Mutating a minibinder against DNA polymerase V from Moraxellaceae

Target sequence: MTSTYPLTAFEIKPVVITTETYHIPIALERVSAGFPSPAAEYMDGSIDLNKHLIKNKKSTFIVRVNSMSMRDAGISIDDELVVDRSVTAECGDIVIALINNEFTVKTLIIETLESDQQKVWLRAENPEFKSIYPRDNEDIEVWGVVTAVIKNVYKRRRKRS

Starting binder sequence: PTAEEILREVRRYLARGESFVLTYRDPDDDVEIRPVVVIEEEDTEEDFEEVLEDVEDLLRIGEAKERRRRRR

Here is the predicted structure of the unmutated complex.
């Protein structure tokens, strides 16, 4: 390992946390007056989005999408993905994967061959993008499993420049 | 900042109970990874170790990419 040098891809900043929690009213299939709460995050007929979406707080990350390779899965550039690194990925899961030291978001495909060997590859959900079939010297590392997509569909407000 | 400096700062935030965000954006990736670490009173030492492991993984990945680019 060479001497330490600046990593230009990283930025760390403090975050000021207020004590206020935003409780967002939700419509449940069977919500009634005096709302029964199936979990603490649903108390008072509202939801704390952090507790609703994050099952393992320390293993859950937000990942911002920079590619259209998952368009047909409903994932577009600038969407934010809730990613859980504690979940074991299964075939068909949308994952953040590391291959050749590059992070990508794809569908994990695991196929059992006639020889009982398994073939693992990454499927793009957009025919304009190539799926990734690792070569013999390439390994796919599943970095985390996408558990939710946060899409901002309201675009009317635009920053003045 | 160097990897050692980032780790030192993360450990400082954890020790002081201060929340932080670490952003990893590399031009070769099709995603940007942004761990937002919210420190709460119920957090345990095991929770902090998970944070450190994830940060170390990201730093290792980013460091390897920068070395590869500079060898050319």
């Amino acid at each position: 390992m060479t001497s330490t040098y600046p990593l230009t891809a990283f930025e760390i900043k403090p975050v000021v946390i207020t004590t206020e929690t935003y409780h967002i009213p939700i419509a449940l299939e069977r919500v009634s007056a005096g709302f029964p709460s199936p979990a603490a995050e649903y108390m008072d007929g509202s939801i704390d989005l952090n507790k609703h979406l994050i099952k393992n707080k320390k293993s859950t990350f937000i990942v911002r999408v920079n590619s259209m390779s998952m368009r047909d899965a409903g994932i577009s550039i600038d969407d934010e993905l809730v990613v859980d690194r504690s979940v074991t990925a299964e075939c068909g899961d949308i994952v953040i994967a590391l291959i050749n030291n590059e992070f990508t978001v794809k569908t994990l495909i695991i196929e059992t061959l006639e020889s009982d060997q398994q073939k693992v590859w990454l499927r793009a959900e957009n025919p304009e993008f190539k799926s990734i079939y690792p070569r013999d010297n390439e390994d796919i590392e599943v970095w985390g499993v996408v558990t939710a997509v946060i899409k901002n569909v309201y675009k009317r407000r635009r920053k003045r420049s | 900042p160097t990897a050692e400096e980032i780790l030192r700062e993360v450990r400082r935030y954890l020790a002081r109970g201060e929340s932080f965000v670490l952003t990893y954006r590399d031009p070769d990736d099709d995603v940007e990874i942004r761990p937002v670490v919210v420190i709460e009173e119920e957090d345990t030492e095991e929770d902090f170790e998970e944070v450190l492991e994830d940060v170390e993984d990201l730093l290792r990945i980013g460091e390897a990419k920068e070395r590869r680019r500079r060898r050319r």

All structures and binding effects described here were predicted by computation, and none was measured in the laboratory.

The first mutant of the starting design, the initial template, was E9->Y/D28->P. In the binder's first helix, E9 lay against target I12, while loop residue D28 sat beside the like-charged target E102. The pair was predicted to impair binding. Y9 still met I12, and P28 drew away from E102. Relieving that repulsion evidently was not enough, perhaps because proline constrained the loop.

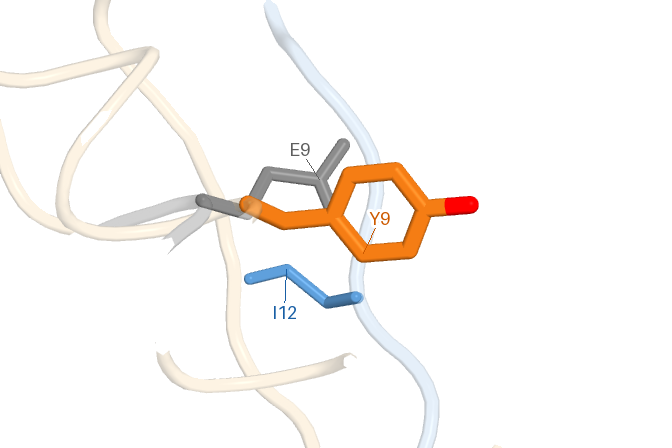
E9->Y beside target I12, with the old side chain gray, the new one orange and target residues blue. Each close-up shows one of several predicted models, with close polar atoms joined by dashes; the discussion ignores those that don't recur across predictions.

Next came D30->E/P35->L. Binder loop residue D30 made backbone hydrogen bonds with target N66 and F103, further bonds to T104 and V105, and a salt bridge with K106. P35, in the binder's second strand, rested on target F61. The calculation strongly favored this mutant, and it became the template. E30 kept the network and added a hydrogen bond to target S67, while L35 stayed on F61, now joined by binder I33. Glutamate's reach may have helped, as may replacing proline with a residue better suited to a strand.

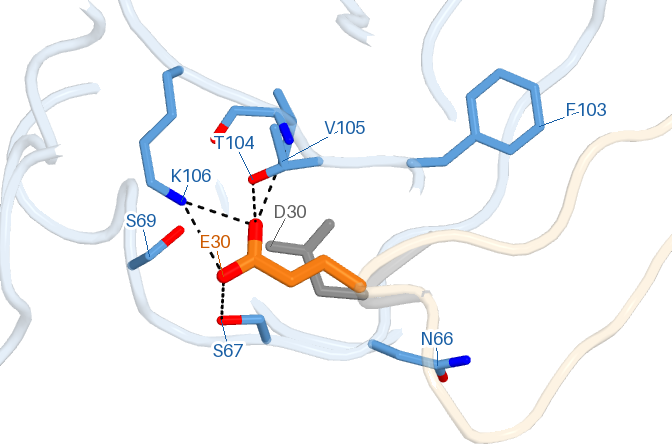
D30->E among target N66, S67, S69 and F103 to K106.

In D29->N/R34->Y/K65->A/R67->A, binder D29 had bonded to the backbone of target F103, and strand residue R34 had paired with target I62, near both R64 and E80. On the second helix, binder K65 held target N101 and R67 grazed target Y5. Binding was predicted to be essentially unchanged, so the template stayed. N29 and Y34 kept the backbone bonds, Y34 shed both a salt bridge and a repulsion, and the alanines lost contact. Those helix contacts seemed dispensable, unless gains masked their loss.

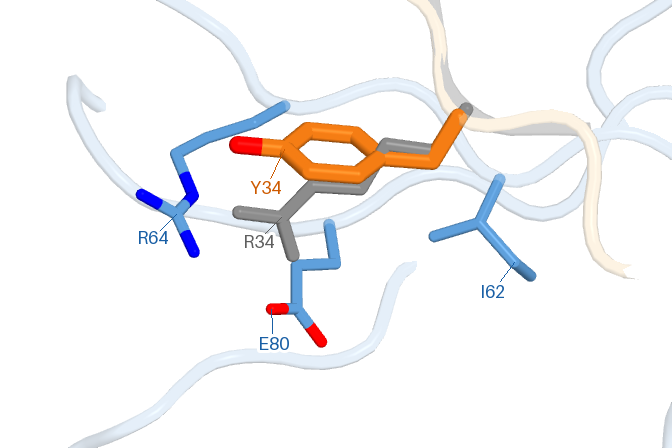
R34->Y with target I62, R64 and E80.

V31->A/R68->E changed a strand residue packed against target V63, I96, F103 and V105, and a helix residue hydrogen-bonded to target N101. It was predicted to be harmless but brought no gain, and was set aside. A31 only brushed the target, while E68 still bonded to N101. The contacts did not explain why losing so much packing cost so little.

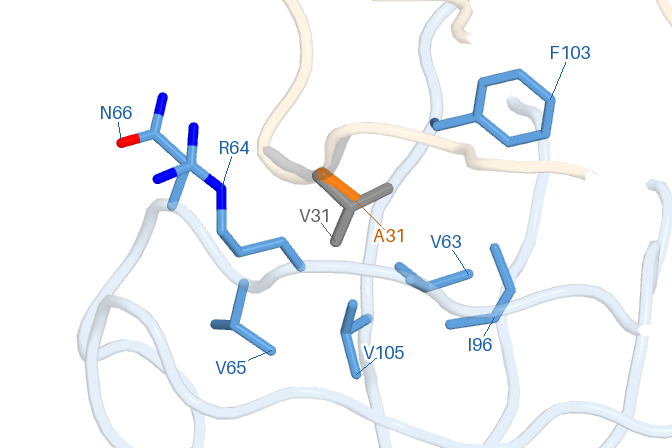
V31->A facing target V63 to N66, I96, F103 and V105.

E30->P/V36->F altered the binder glutamate anchored at target S67, T104 and K106, along with a strand valine touching target I62. The calculation disfavored it. F36 retained I62 and gained backbone pairing with target T60, but P30 lost the side-chain network and the backbone bond to target F103. Proline has neither a carboxylate nor an amide hydrogen, making it the likelier cause.

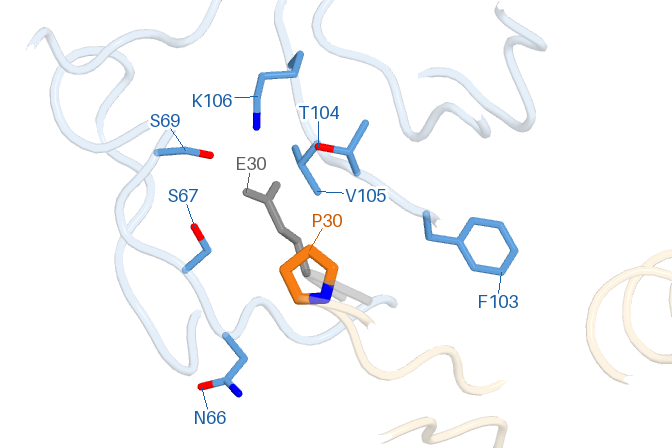
E30->P near target N66, S67, F103, T104 and K106.

Both helices were mutated in I6->M/D54->S. Binder I6 packed on target F10, and D54 lay on target F61 while forming a salt bridge with R85. This combination was predicted to be harmful. M6 shifted to target I12, and S54 kept only a hydrogen bond to R85. Either the lost hydrophobic contact or the lost charge could have been responsible.

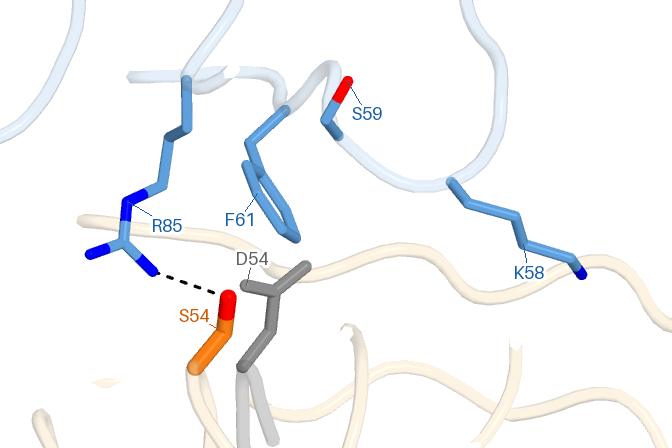
D54->S with target K58, S59, F61 and R85.

E30->R/E40->L reversed the binder charge facing target K106 and replaced a loop residue that had no stable contact. It was predicted to impair binding. R30 abandoned its network for a salt bridge with target E102, and neighboring binder D29 lost its hold on target F103. L40 merely skimmed target K58. A positive side chain probably could not use a site built around a lysine and hydroxyl groups.

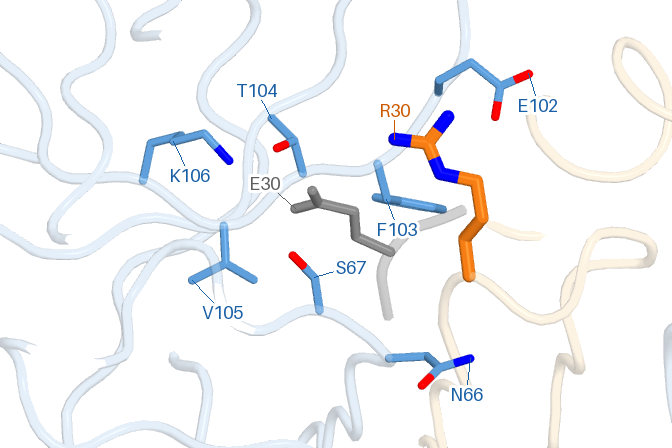
E30->R with target N66, S67 and E102 to K106.

S19->N/E30->D changed a binder loop residue paired with the backbone of target V15 and shortened the acid that reached target S67 and K106. The calculation found little difference, and the template was kept. N19 added packing on target V15 and I17, while D30 retained K106 but lost the hydrogen bonds to target S67 and V105. Either acid therefore seemed adequate, hinting that L35 had mattered in the earlier gain, although N19 could have offset a loss here.

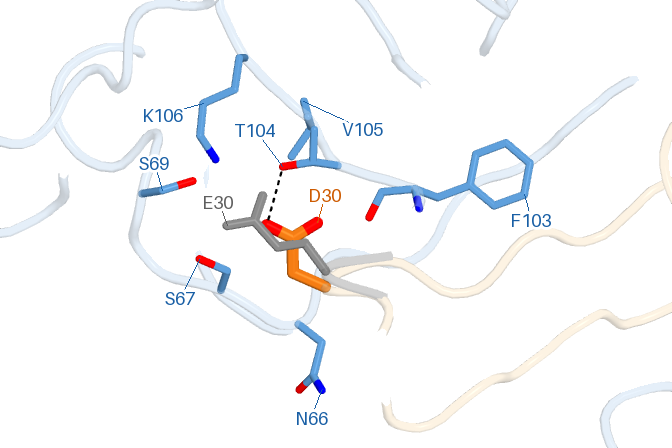
E30->D among target N66, S67, T104, V105 and K106.

The next mutant was S19->D/T23->S/I33->V/V38->D. Binder S19 and T23 paired with the backbone at target V15 and E11, I33 sat against target F61, V63, F103 and W143, and loop residue V38 hardly reached target I17. The set was predicted to improve binding and became the template. S23 and V33 kept their predecessors' contacts, D19 packed on V15 and I17, and D38 packed on I17 and paired with the backbone of target K58. That extra pairing, with an acid near target lysines, was a plausible source of the gain, though no mutation was tested alone.

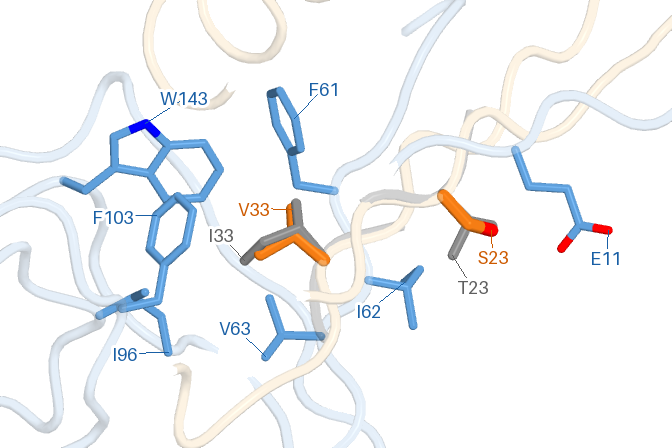
I33->V and T23->S with target E11, F61, V63, F103 and W143.

V31->A/L58->I trimmed the binder valine lying on target V63, F103 and V105 and reshaped a helix leucine on target F10 and F103. The predicted effect was neutral, leaving the template in place. A31 again made only glancing contacts, while I58 held both phenylalanines and also reached target F61. Two neutral results with A31 suggested that this position did not need valine's bulk.

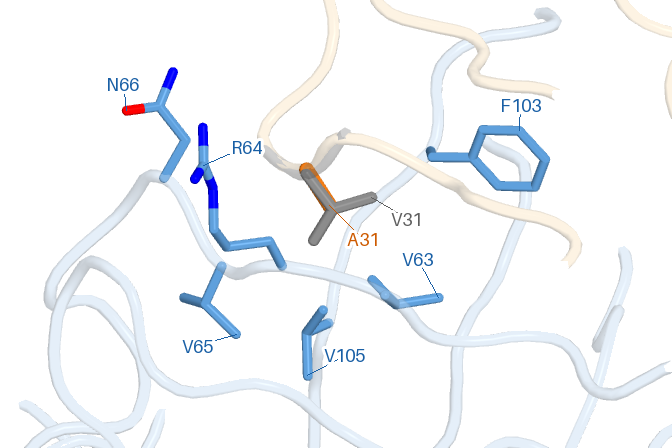
V31->A beside target V63 to N66, F103 and V105.

In L22->F/E30->Q, the binder's first strand was changed where it packed on target F10 and I12, and the acid facing target K106 became an amide. The mutant was predicted to be very harmful. F22 kept both partners, but Q30 lost its bonds to target F103, T104, V105 and K106, holding only N66 and S67. Since glutamine is nearly glutamate's shape, this suggested that the charge organized the network. Crowding by F22 may have added to the damage.

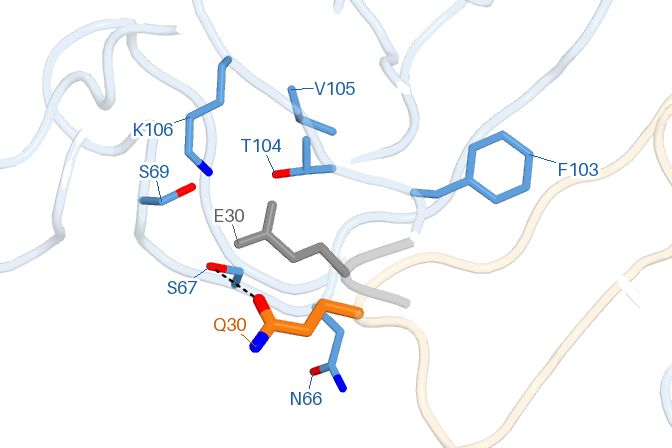
E30->Q with target N66, S67, T104, V105 and K106.

P1->V/T2->F/V33->Y/L35->S involved two regions. At the binder's amino terminus, P1 paired with target L7 and T2 touched target T4. In the second strand, V33 lay against target F61, V63, F103 and W143, and L35 against S59 and F61. The calculation strongly disfavored the mutant and gave no reliable bound arrangement, so its contacts could not be read. Tyrosine may have overfilled a site that accepted valine and isoleucine, and serine may have left F61 uncovered, but the terminal mutations could not be excluded.

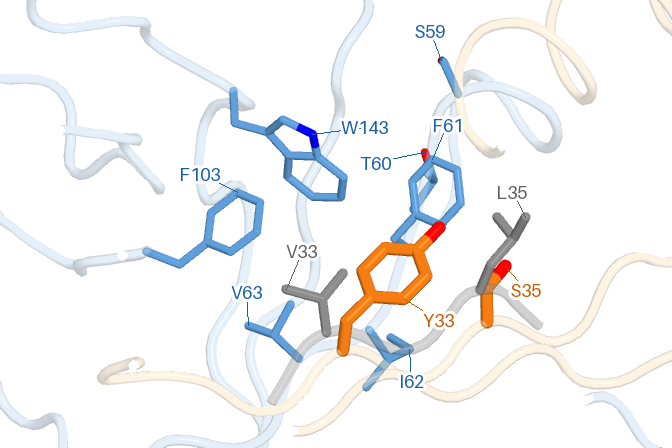
V33->Y and L35->S with target S59 to V63, F103 and W143.

F20->M/D54->S replaced a binder strand phenylalanine on target I12 and the helix aspartate that, in this template, bonded to target S59 and touched F61. It was predicted to impair binding. M20 still met I12, and S54 kept F61 but lost the hydrogen bond. Both mutants carrying S54 had now been disfavored, suggesting a preference for aspartate, though each carried another mutation.

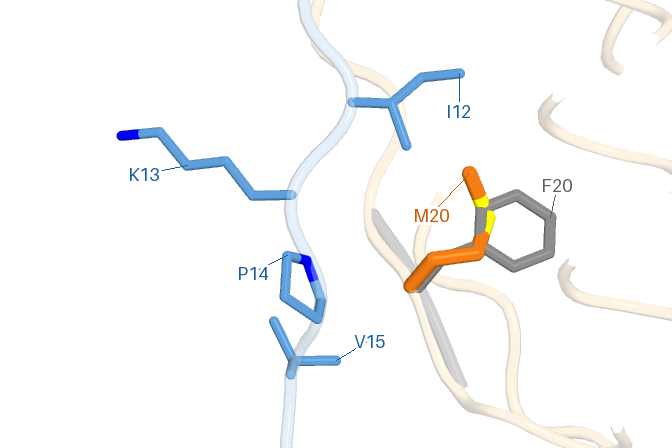
F20->M beside target I12, K13, P14 and V15.

F20->W/R25->K enlarged that same binder residue on target I12 and exchanged the basic residue paired with the backbone of target A9. This too was predicted to be harmful. Both contacts survived, so they offered no explanation. With methionine and tryptophan each appearing in a disfavored mutant, phenylalanine may simply have fitted position 20 better.

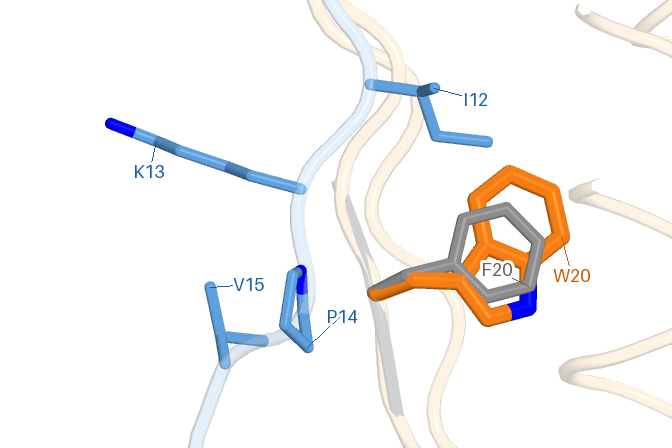
F20->W beside target I12, K13, P14 and V15.

Then came V21->I/L58->A/L59->M/K65->G. Binder V21 paired with target K13 and packed on V15. Along the second helix, L58 covered target F10 and F103, L59 touched F10, and K65 held target N101. A large loss of binding was predicted. I21 and M59 kept their contacts and added target I26 and L7, respectively, but A58 scarcely reached the aromatic patch and G65 lost contact. Binder Y24 also came off F103. Since I58 and A65 had been tolerated, a cavity at position 58 seemed the likeliest cause, perhaps compounded by glycine weakening the helix.

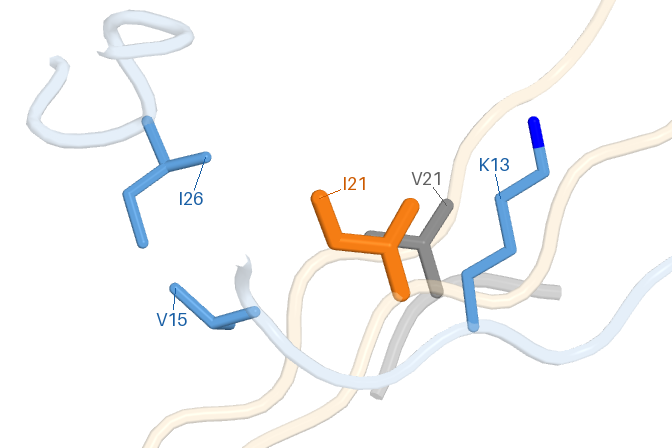
V21->I with target K13, V15 and I26.

V21->D/E32->M affected both binder strands, where V21 paired with target K13 and lay on V15, and E32 paired with target R64. It was predicted to impair binding severely, and no trustworthy complex emerged. Aspartate is a poor strand former and would have put a charge against hydrophobic V15, while methionine removed an acid near R64. Either could have contributed.

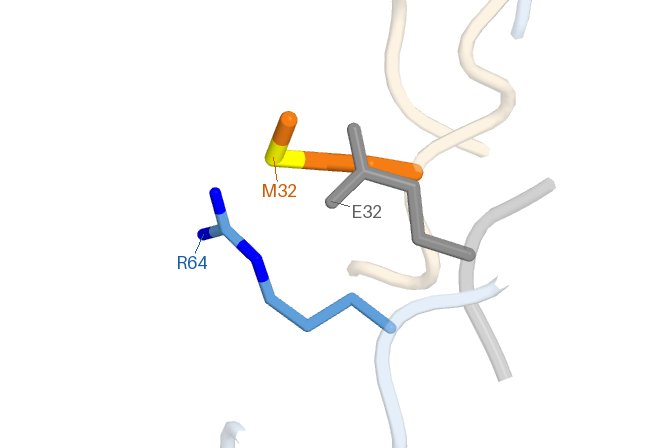
E32->M beside target R64, with the mutant laid onto the template's pose.

S23->T/V36->I added a methyl group to each of two binder strand residues, paired with the backbone at target E11 and T60, respectively. The calculation was indifferent, and the template stood. Both pairings persisted, and I36 added packing on target I62. These positions appeared to work mainly through their backbones, with room for small side-chain differences.

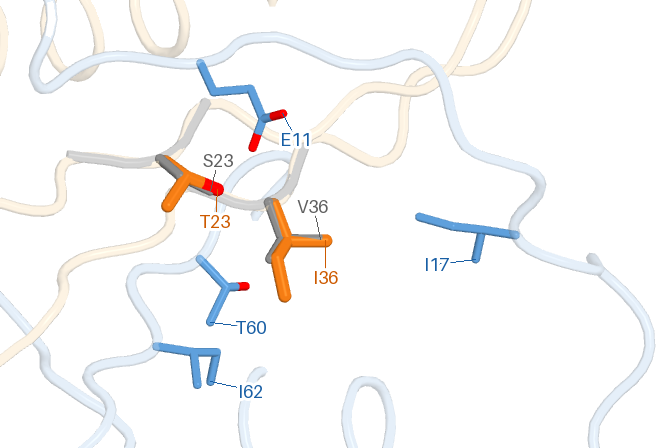
V36->I and S23->T with target E11, I17, T60 and I62.

L22->H/V36->I combined the same mutation opposite target T60 with replacement of the binder leucine on target F10 and I12. The calculation disfavored it heavily. I36 behaved as before, whereas H22 kept F10 but lost I12. Because I36 had just been tolerated, histidine was the probable cause, its polar ring being a poor match for this hydrophobic surface.

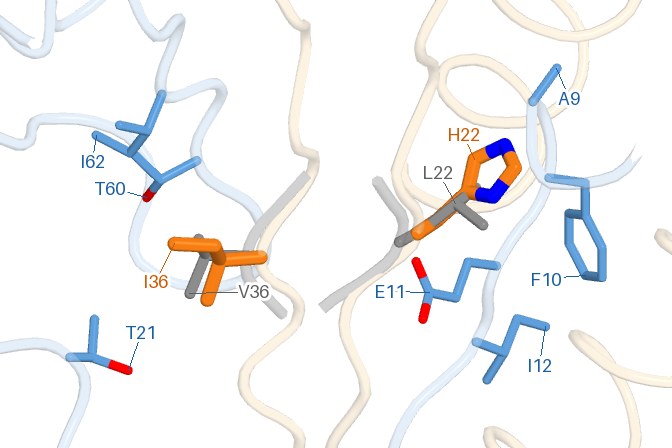
V36->I and L22->H with target F10, I12, T60 and I62.

In E32->D/R34->Y, binder E32 had paired with the backbone of target R64. R34 had paired with target I62 and formed a salt bridge with E80, but also pressed against the like-charged R64. The mutant was predicted to be helpful and became the template. Both backbone pairings remained, D32 added a hydrogen bond to target N66, and Y34 packed on I62 without either charge interaction. Binder R25 also gained a salt bridge with target E11. Y34 had earlier appeared in a neutral mutant, so the gain may have depended on D32 or on the combination.

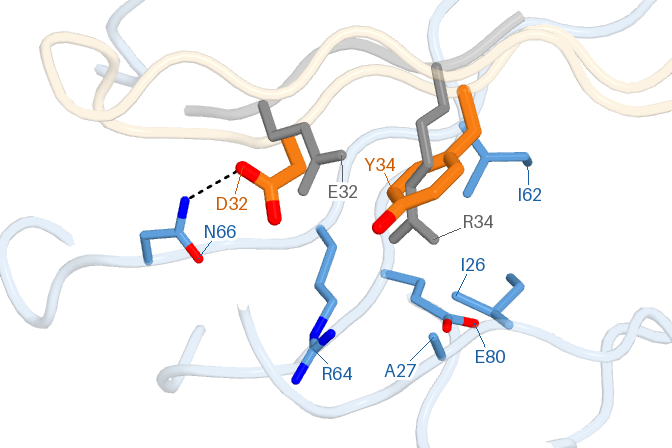
R34->Y and E32->D with target I62, R64, N66 and E80.

That template was the best design overall, carrying S19->D/T23->S/D30->E/E32->D/I33->V/R34->Y/P35->L/V38->D. It had a confidently modelled interface and was predicted to bind far better than the starting design.

Final binder sequence: PTAEEILREVRRYLARGEDFVLSYRDPDDEVDVYLVVDIEEEDTEEDFEEVLEDVEDLLRIGEAKERRRRRR

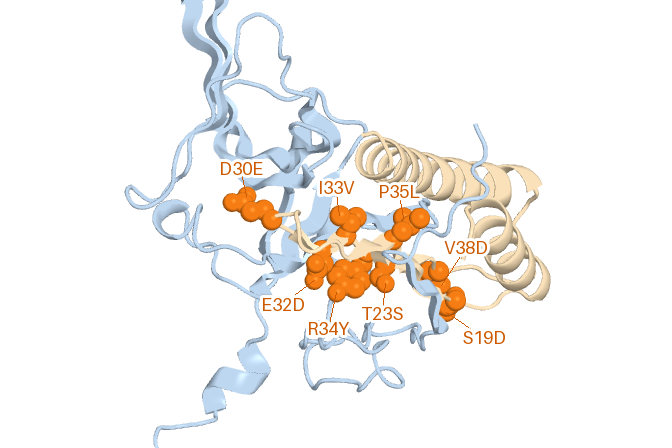
The final complex, with the target pale blue, the binder pale orange and side chains that differ from the start as orange spheres.

Taken together, the predictions favored a binder that paired its backbone with two stretches of the target, using positions 19 to 25 along target A9 to V15 and positions 30 to 38 along target K58 to N66. They favored medium-sized aliphatic side chains on the hydrophobic surfaces: valine at 21 on target V15, leucine at 22 on F10 and I12, valine or isoleucine at 33 on F61, V63 and F103, leucine at 35 on F61, and leucine or isoleucine at 58 on F10 and F103. Phenylalanine was preferred at 20, against target I12.

The clearest polar preference was for an acid at binder position 30, facing target T104 and K106. Aspartate at 19, 32, 38 and 54 and tyrosine at 34 also belonged to the favored design, while positions 23, 31 and 36 tolerated small changes. The calculations argued against proline, arginine or glutamine at 30, rings at 22, aspartate at 21, tyrosine at 33, serine at 35 or 54, and alanine at 58. Every mutant combined mutations, so these single-position preferences remained inferences.